The target is an RNA polymerase sigma-70 region 4 domain-containing protein from Varibaculum, and the sequence used here may be just one domain of it. The binding site spans the edge of a β-sheet, a neighbouring helix and the loop that follows that helix. The binder is a nanobody (VHH) of 116 residues.

Target sequence: MNIEAQAIRDGKWWIAFFEIDGRQHGTQAKSLKRLEYMVKDAAALLTEKSPDSFNVTIRLKDSRLAGLVAGYSAASAAEAAASKELASASREAVSVMRGKNLSMEDIGTLLGITKGRVSQLAKA

Starting nanobody sequence: EVQLVESGGGLVQPGRSLTLSCAASGFTISGYTMGWYRQAPGKQRELVAAIRDDDGYFADSVKGRFTISRDNAKNSIYLQMNSLRPEDTALYYCAALPGGSPTIYWGQGTQVTVSS

Folding the sequences together gives this model.
Amino acid sequence: MNIEAQAIRDGKWWIAFFEIDGRQHGTQAKSLKRLEYMVKDAAALLTEKSPDSFNVTIRLKDSRLAGLVAGYSAASAAEAAASKELASASREAVSVMRGKNLSMEDIGTLLGITKGRVSQLAKA
Amino acid sequence: EVQLVESGGGLVQPGRSLTLSCAASGFTISGYTMGWYRQAPGKQRELVAAIRDDDGYFADSVKGRFTISRDNAKNSIYLQMNSLRPEDTALYYCAALPGGSPTIYWGQGTQVTVSS
Repeated sequence: MNIEAQAIRDGKWWIAFFEIDGRQHGTQAKSLKRLEYMVKDAAALLTEKSPDSFNVTIRLKDSRLAGLVAGYSAASAAEAAASKELASASREAVSVMRGKNLSMEDIGTLLGITKGRVSQLAKA
Repeated sequence: EVQLVESGGGLVQPGRSLTLSCAASGFTISGYTMGWYRQAPGKQRELVAAIRDDDGYFADSVKGRFTISRDNAKNSIYLQMNSLRPEDTALYYCAALPGGSPTIYWGQGTQVTVSS
């Protein structure tokens, strides 16, 4: 069972609102991780089912905060994808250049990396 | 053996206050979710409040009037009930949700009656 809980910051508390059987419920906790846990346990108590039967997703109701989190996540994913592409391109370049009998030193000069890094990529 | 023993129920006038206690044995309440349910005659049992460490849940019908707390040294939880109304009349149960268990453990209940 999936629960989507909307979270609001209220003083020192996080307040979460979620729905069970058409009724809205509220929980509070001092951190987002504890809030997720409290929502799961409250749902278990409300339905008299195991907590393990629930998956909880916390969403920030404040649209500016949600937008900042989404923007950071998108930028982080783009960085990870670029890093993965760079690693792939580097391995291919070293492989081809080695096949053309270029030295590790010259390959490092062409790619702008150390001779030692070229050696690591050649062994991959 | 997990046991939960409620106390503090009674007959009170509307607008007055009452504190319920629940003593737990057979496990340590720290780090587990504990709750209070109530059941009025002819109605289904409903969750009133729950607590895990400092984190909590309250039903909308009691929010702002009831407070749940715990005392780890006494292995007990409490329900402070303020501004009591006739619709709060019910048998109040302590409950425990020990980690990893699919079973909710129940106490025997303590009667609260709010009447003129």

All structures and binding outcomes below are computed predictions rather than measurements. Residues are numbered sequentially along each chain, without an antibody numbering scheme.

In the starting complex, CDR2 lies along the target strand around Q28 and reaches the helix at R34 and M38. CDR1 and CDR3 meet target D41, while CDR3 and framework residues cover target L45 and E48. Each design is made from, and compared with, the current lead, which is initially the starting nanobody.

## Design 1: R52Y, L97Y and I104N

In CDR2, R52 rests against target Y37. In CDR3, L97 touches target D41, L45 and P51, and I104 touches target L45 and E48. Variant R52Y/L97Y/I104N is predicted to be affinity-lowering and is set aside. It has no reliable modelled pose, so contacts cannot explain the result, although replacing two aliphatic neighbours of target L45 may contribute.

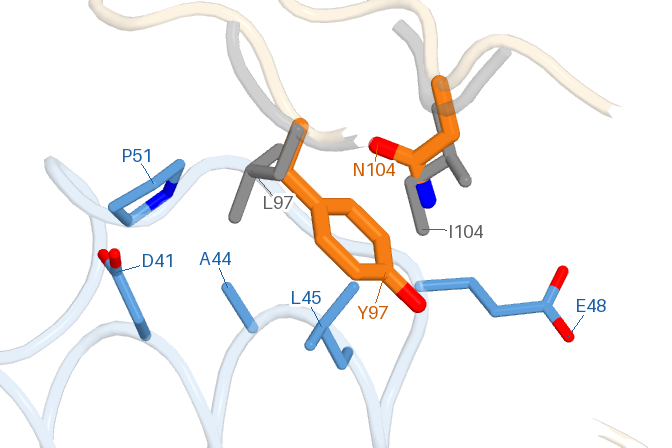
L97Y and I104N laid onto the earlier pose near target D41, L45, E48 and P51, with old side chains gray, new ones orange and target residues blue. Here and below, any dashes link polar atoms that lie close in one sampled model; the text follows the consensus of the predictions, so the two can differ.

## Design 2: F58W

F58 in CDR2 only grazes G26 on the target strand. Carrying F58W, the modelled complex appears more stable than the current lead, and the substitution is kept. The tryptophan lies against target Q28, while binder L97 loses contact with target P51. The larger indole ring probably covers strand surface that phenylalanine cannot reach.

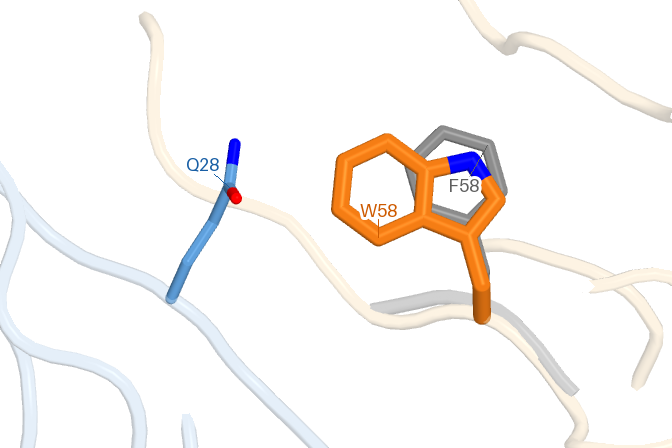
F58W beside target Q28.

## Design 3: D55Y, L97W and I104H

D55 in CDR2 forms a salt bridge with target R34, hydrogen-bonds to the backbone of target K30 and touches target A29 and M38. Binder L97 and I104 flank target L45. With D55Y, L97W and I104H, predicted affinity falls sharply, and the lead is unchanged. No dependable pose emerges. Losing the aspartate's polar contacts is a plausible cause, but its effect cannot be separated from the CDR3 changes.

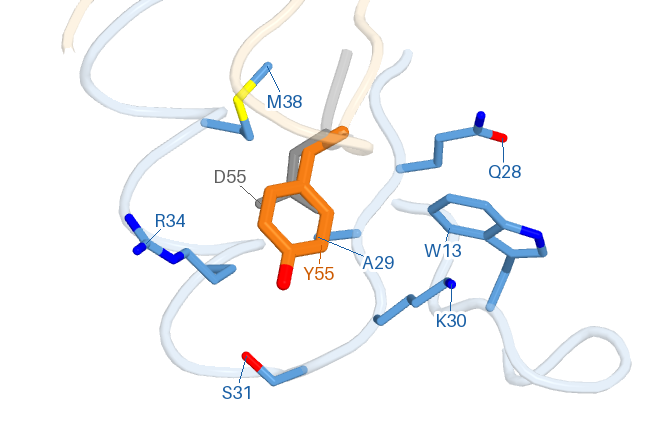
D55Y among target A29, K30, R34 and M38.

## Design 4: G56T, P98R and T103R

G56 in CDR2 shares a backbone hydrogen bond with target Q28, whereas P98 and T103 in CDR3 make no lasting target contact. Together, G56T, P98R and T103R seem to help predicted binding, and this design becomes the current lead.

T56 keeps the backbone bond, neither arginine settles on the target, and binder Y57 gains a contact with target F18. Threonine favors extended backbones and may steady the strand pairing, though no substitution is isolated here.

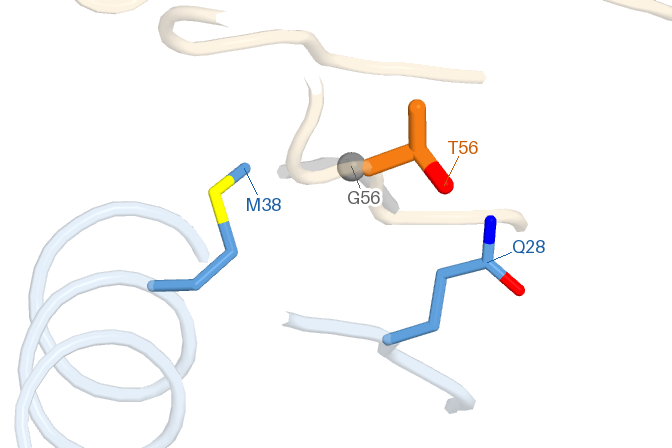
G56T near target Q28 and M38.

## Design 5: G99R, P102S and R103T

Within CDR3, G99 brushes target Y37, P102 rests on target S50, and R103 has no steady partner. Variant G99R/P102S/R103T, which restores the original threonine at 103, is predicted to be affinity-enhancing and becomes the current lead.

S102 still meets target S50, and R99 only skims target D41. The clearer change is in CDR2, where R52 gains a salt bridge with target D41 and contact with target M38. The benefit of the three substitutions may therefore be indirect.

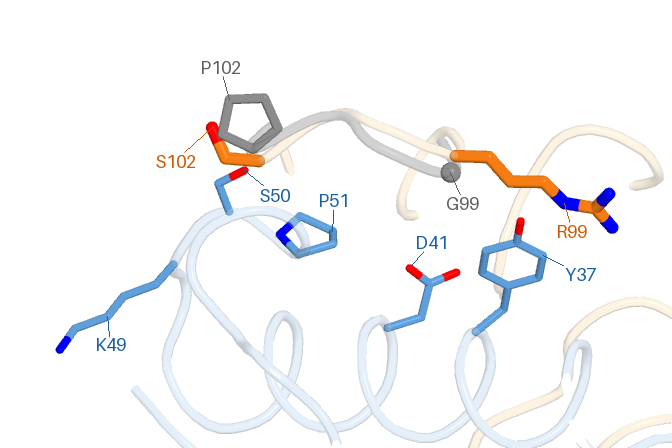
P102S and G99R near target Y37, D41 and S50.

## Design 6: T33A

T33 in CDR1 sits against target D41 and hydrogen-bonds to it. Carrying T33A, the computed complex appears less stable than the current lead, so threonine stays. Alanine still touches D41 but makes no hydrogen bond, and binder L97 loses its own contact with that residue. The cost may reflect the missing hydroxyl, the reduced bulk or both.

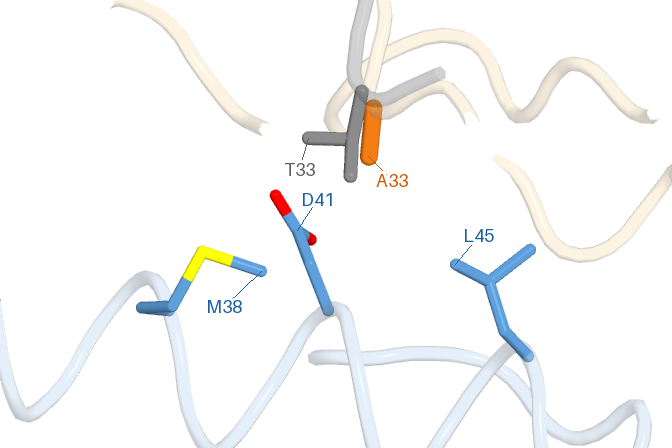
T33A facing target M38, D41 and L45.

## Design 7: Y57N

Y57 in CDR2 spans the target's sheet and helix, touching F18, H25, T27, A42 and L46 and hydrogen-bonding to H25. With Y57N, the expected affinity for the target falls steeply, and the design is dropped. The variant cannot be placed on the target with confidence. Asparagine is probably too short and polar to fill the groove that the aromatic ring occupies.

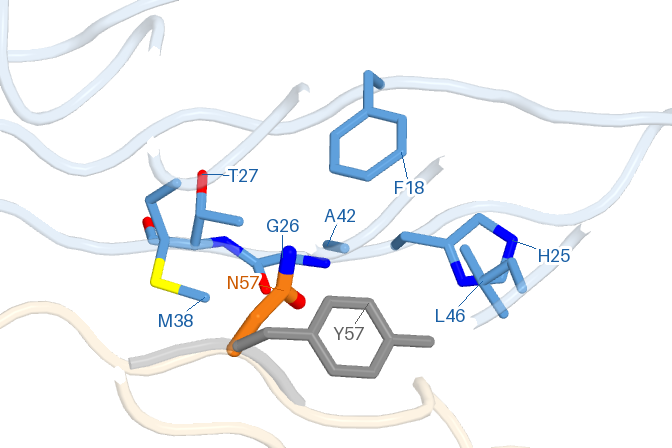
Y57N laid onto the earlier pose among target F18, H25, T27, A42 and L46.

## Design 8: A50L

A50 in CDR2 lies just within reach of target M38 and L45. The A50L substitution seems to hurt predicted binding badly and is not kept. Leucine does contact target A42 and L45, and binder T56 gains a backbone hydrogen bond to target T27. However, binder Y57 loses target T27 and L46, and binder I104 loses target E48. The added bulk appears to displace neighbours from more useful contacts.

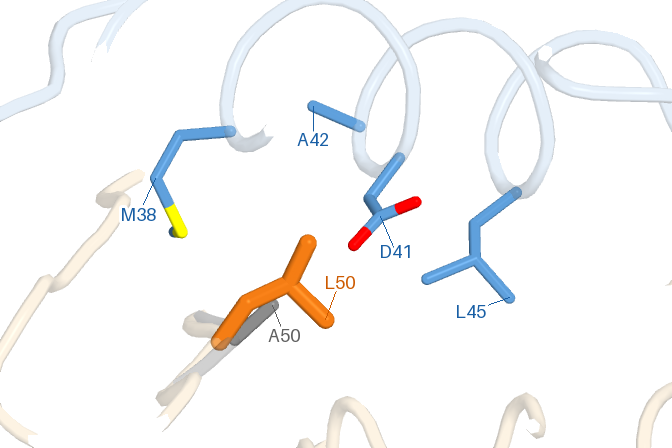
A50L against target M38, A42 and L45.

## Design 9: T33W, D54L and Y57I

Binder T33 bonds to target D41, D54 in CDR2 lightly touches target W13 and R34, and Y57 fills the groove. Variant T33W/D54L/Y57I is predicted to be strongly affinity-lowering, and the lead stands.

W33 keeps a hydrogen bond to D41 and adds target M38 and L45, but L54 has no steady partner and I57 retains only target A42. Binder R52 also loses target Y37 and M38 and approaches the like-charged target R34. A poorly filled groove would agree with Y57N, though all three substitutions may contribute.

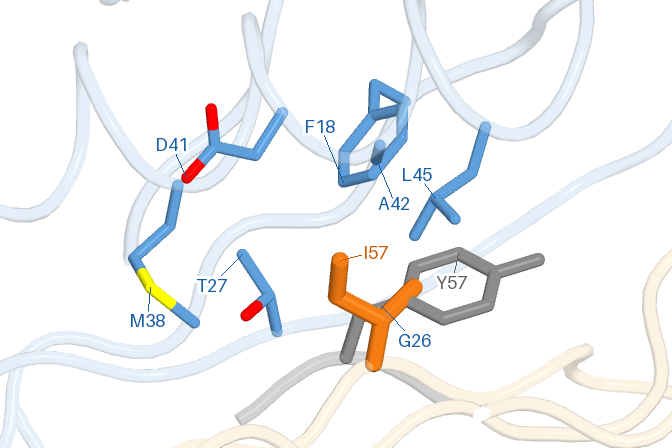
Y57I near target F18, T27 and A42.

## Design 10: T56G, W58F and L97R

In the current lead, T56 pairs with the backbone of target Q28, while W58 covers target I15, G26, T27 and Q28 and shares a backbone hydrogen bond with G26. Binder L97 touches target D41 and L45. Carrying T56G, W58F and L97R, the modelled complex appears less stable than the lead, which is retained.

G56 keeps its backbone bond, and R97 forms a salt bridge with target D41. F58, however, hardly reaches the strand, and binder Y57 loses target F18. These losses seem to outweigh the new charge pair.

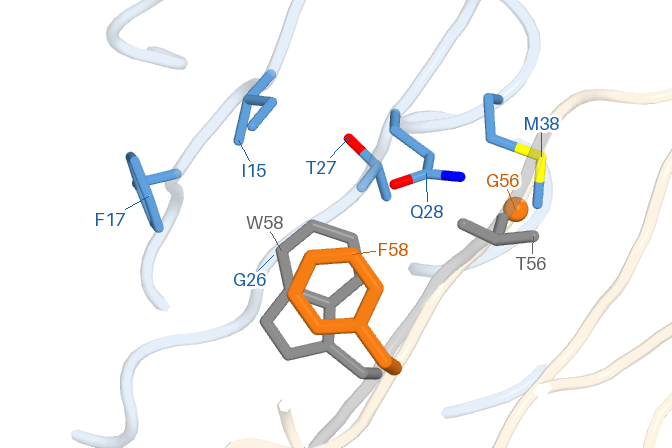
W58F and T56G beside target I15, G26, T27 and Q28.

## Design 11: T56V, Y57W and L97D

Binder T56 pairs with target Q28, Y57 occupies the groove, and L97 lies on target D41 and L45. With T56V, Y57W and L97D, computed affinity falls far below that of the lead, which stays. The pose is too uncertain for contacts to be read. Tryptophan may be too large for the groove, and aspartate at 97 could repel target D41.

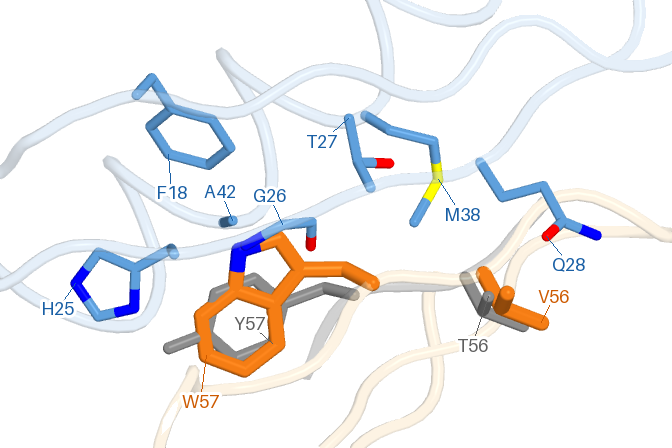
Y57W and T56V near target F18, H25, Q28 and A42.

## Design 12: R52Y, W58T and L97Y

Binder R52 touches target Y37 and M38 and pairs with target D41, W58 covers the strand, and L97 meets the helix. The R52Y/W58T/L97Y combination seems to hurt predicted binding greatly and is discarded.

Y52 and T58 make only marginal contacts, while Y97 touches target L45 and P51 but not D41. New salt bridges, from binder D53 to target R34 and from binder R99 to target D41, apparently fail to offset these losses.

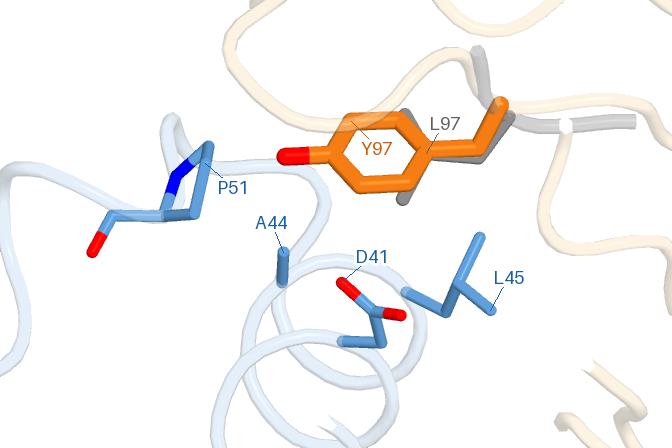
L97Y near target D41, L45 and P51.

## Design 13: T56G, W58F and S102P

Binder T56 and W58 line the target strand, and S102 rests on target S50. Variant T56G/W58F/S102P returns all three to their starting residues and is predicted to be strongly affinity-lowering, so the lead holds.

G56 keeps its backbone bond, but F58 and P102 only graze target G26 and S50, respectively. Binder R52 loses target M38, and binder Y57 loses target F18. As in design 10, reduced coverage of the strand is a likely contributor.

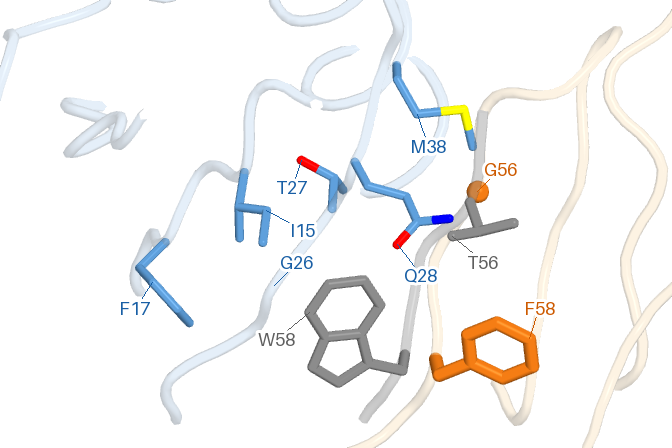
W58F and T56G with target I15, G26, Q28 and M38.

## Design 14: W58F

Here W58, which covers target I15 and G26 through Q28, is changed alone. Carrying W58F, the modelled complex appears far less stable than the current lead, and tryptophan is retained. Phenylalanine keeps only a faint contact with target G26, without the backbone hydrogen bond, and binder Y57 again loses target F18.

Together with design 2, this suggests that the indole both covers the sheet and helps seat its neighbour. The milder loss in design 10 hints that L97R compensates in part.

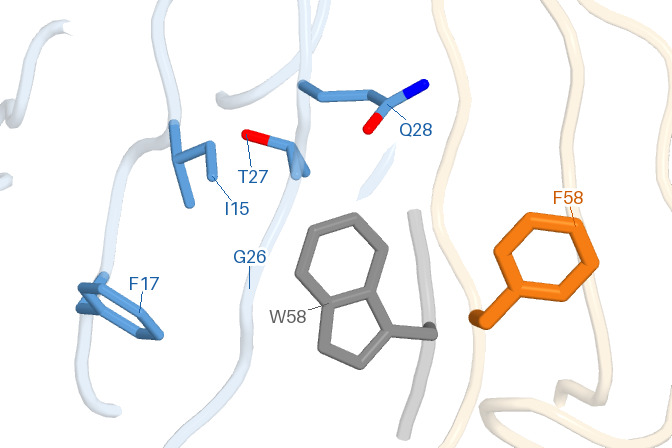
W58F over target I15, F17, G26, T27 and Q28.

## Design 15: T33V, R99F and S101R

Binder T33 hydrogen-bonds to target D41, while R99 and S101 in CDR3 skim target D41 and P51, respectively. With T33V, R99F and S101R, predicted affinity stays about where it was, and the lead is not replaced.

F99 has no steady partner, and R101 remains peripheral. Like alanine, V33 touches D41 without a hydrogen bond, and binder L97 loses that target residue. Valine's threonine-like shape may thus matter more than the hydroxyl, unless the CDR3 substitutions mask a loss.

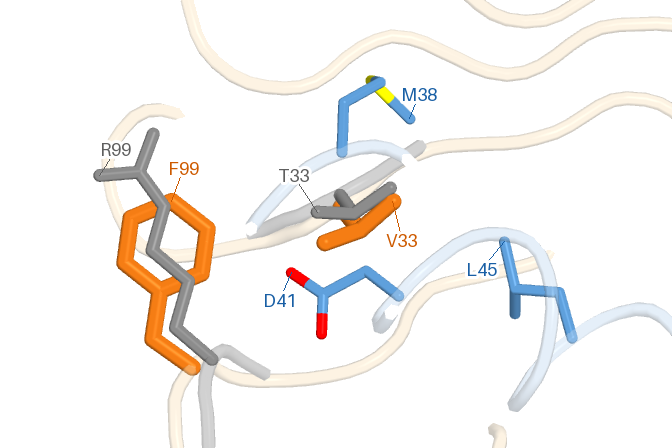
T33V and R99F near target M38, D41 and L45.

## Design 16: R52N

Binder R52 lies along target Y37 and M38 and forms a salt bridge with target D41. The R52N substitution seems to hurt predicted binding and is not kept. Asparagine scarcely reaches any of the three, which suggests that this stretch of helix rewards arginine's length and charged tip.

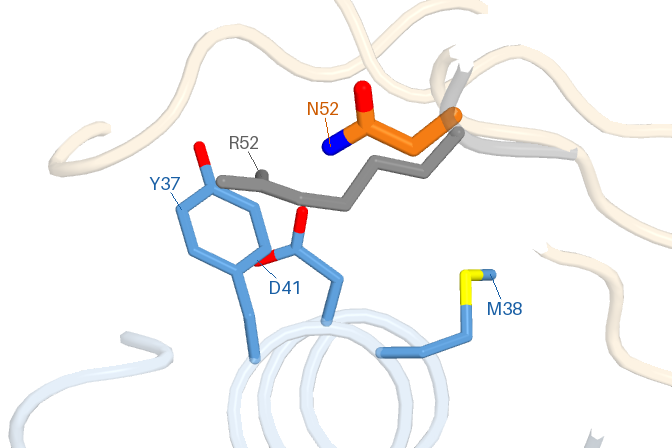
R52N facing target Y37, M38 and D41.

## Design 17: R52K, D53E and D55R

In CDR2, R52 pairs with target D41 and D55 with target R34, which binder D53 only brushes. Variant R52K/D53E/D55R is predicted to be strongly affinity-lowering, and the lead stands.

K52 loses the salt bridge despite keeping a positive charge. E53 gains one with target R34, but R55 puts a like charge beside that arginine and loses the hydrogen bond to target K30. Repulsion and lysine's shorter reach may both contribute.

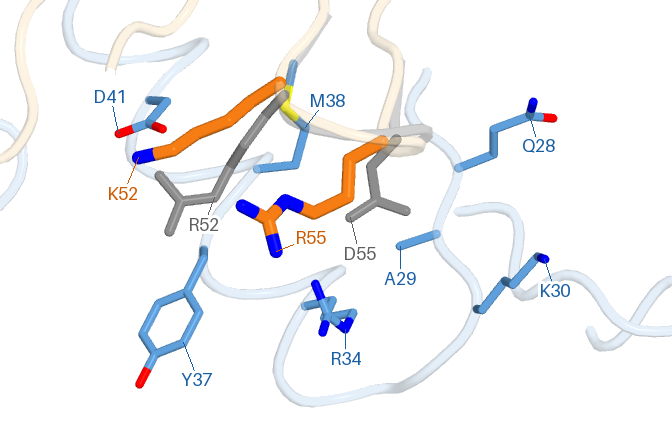
D55R and R52K near target K30, R34, M38 and D41.

## Design 18: T33I, T56F and L97W

Binder T33 and L97 both touch target D41, L97 also meets target L45, and T56 pairs with target Q28. Carrying T33I, T56F and L97W, the computed complex appears much less stable than the current lead and is set aside.

Each larger side chain finds new target partners: M38 and L45 for I33, W13 for F56, and P51 for W97. Yet position 33 loses target D41, and the binder's framework Y37 and CDR2 D55 lose their hydrogen bonds to the target backbone at L45 and K30. The combined bulk probably shifts the nanobody out of its close fit.

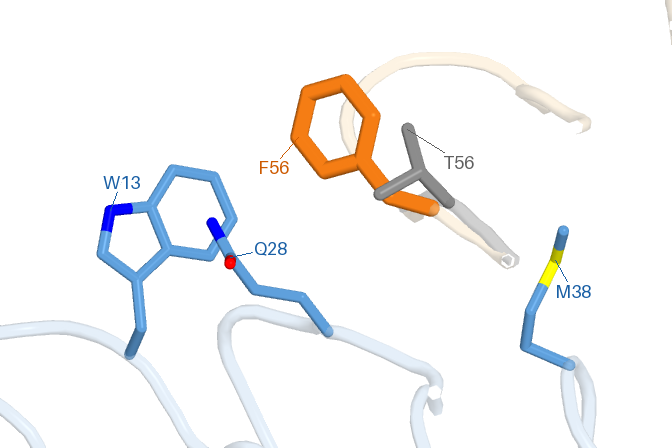
T56F near target W13, Q28 and M38.

## The best design and what the target favors

The best of the series is design 5, which carries G56T, F58W, P98R, G99R and P102S. Its predicted binding is far better than that of the starting nanobody, and its interface is modelled with confidence.

Final nanobody sequence: EVQLVESGGGLVQPGRSLTLSCAASGFTISGYTMGWYRQAPGKQRELVAAIRDDDTYWADSVKGRFTISRDNAKNSIYLQMNSLRPEDTALYYCAALRRGSSTIYWGQGTQVTVSS

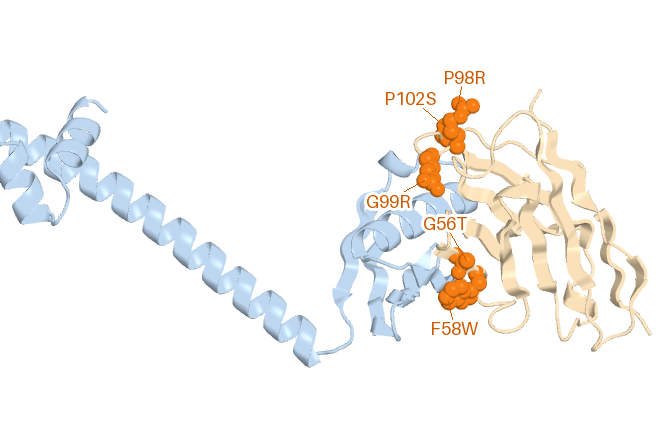
The final complex, with the target pale blue, the binder pale orange and side chains that differ from the start shown as orange spheres.

The predictions favor a CDR2 that pairs its backbone with target G26 and Q28 and presents two aromatic side chains: tyrosine at 57 for the groove between sheet and helix, and tryptophan at 58 to cover the sheet. Nearby, binder position 50 is best left small. Threonine at 56 suits this arrangement, although it is never tested alone, and the same caution applies to the retained CDR3 substitutions.

Along the helix, the predictions favor complementary charges, with arginine at 52 facing target D41 and, on less direct evidence, aspartate at 55 facing target R34. A compact, β-branched residue suits binder position 33. Target L45 is covered by the binder's aliphatic L47, L97 and I104 and its framework Y37, whereas binder positions 99 and 101 appear more tolerant of change.

The predictions disfavor shrinking either aromatic residue or shortening R52, and designs that place a like charge beside target R34 or D41 also fare poorly. Added bulk at position 50, or in combinations involving 33 and 97, is likewise best avoided, since the new contacts tend to come at the expense of existing ones.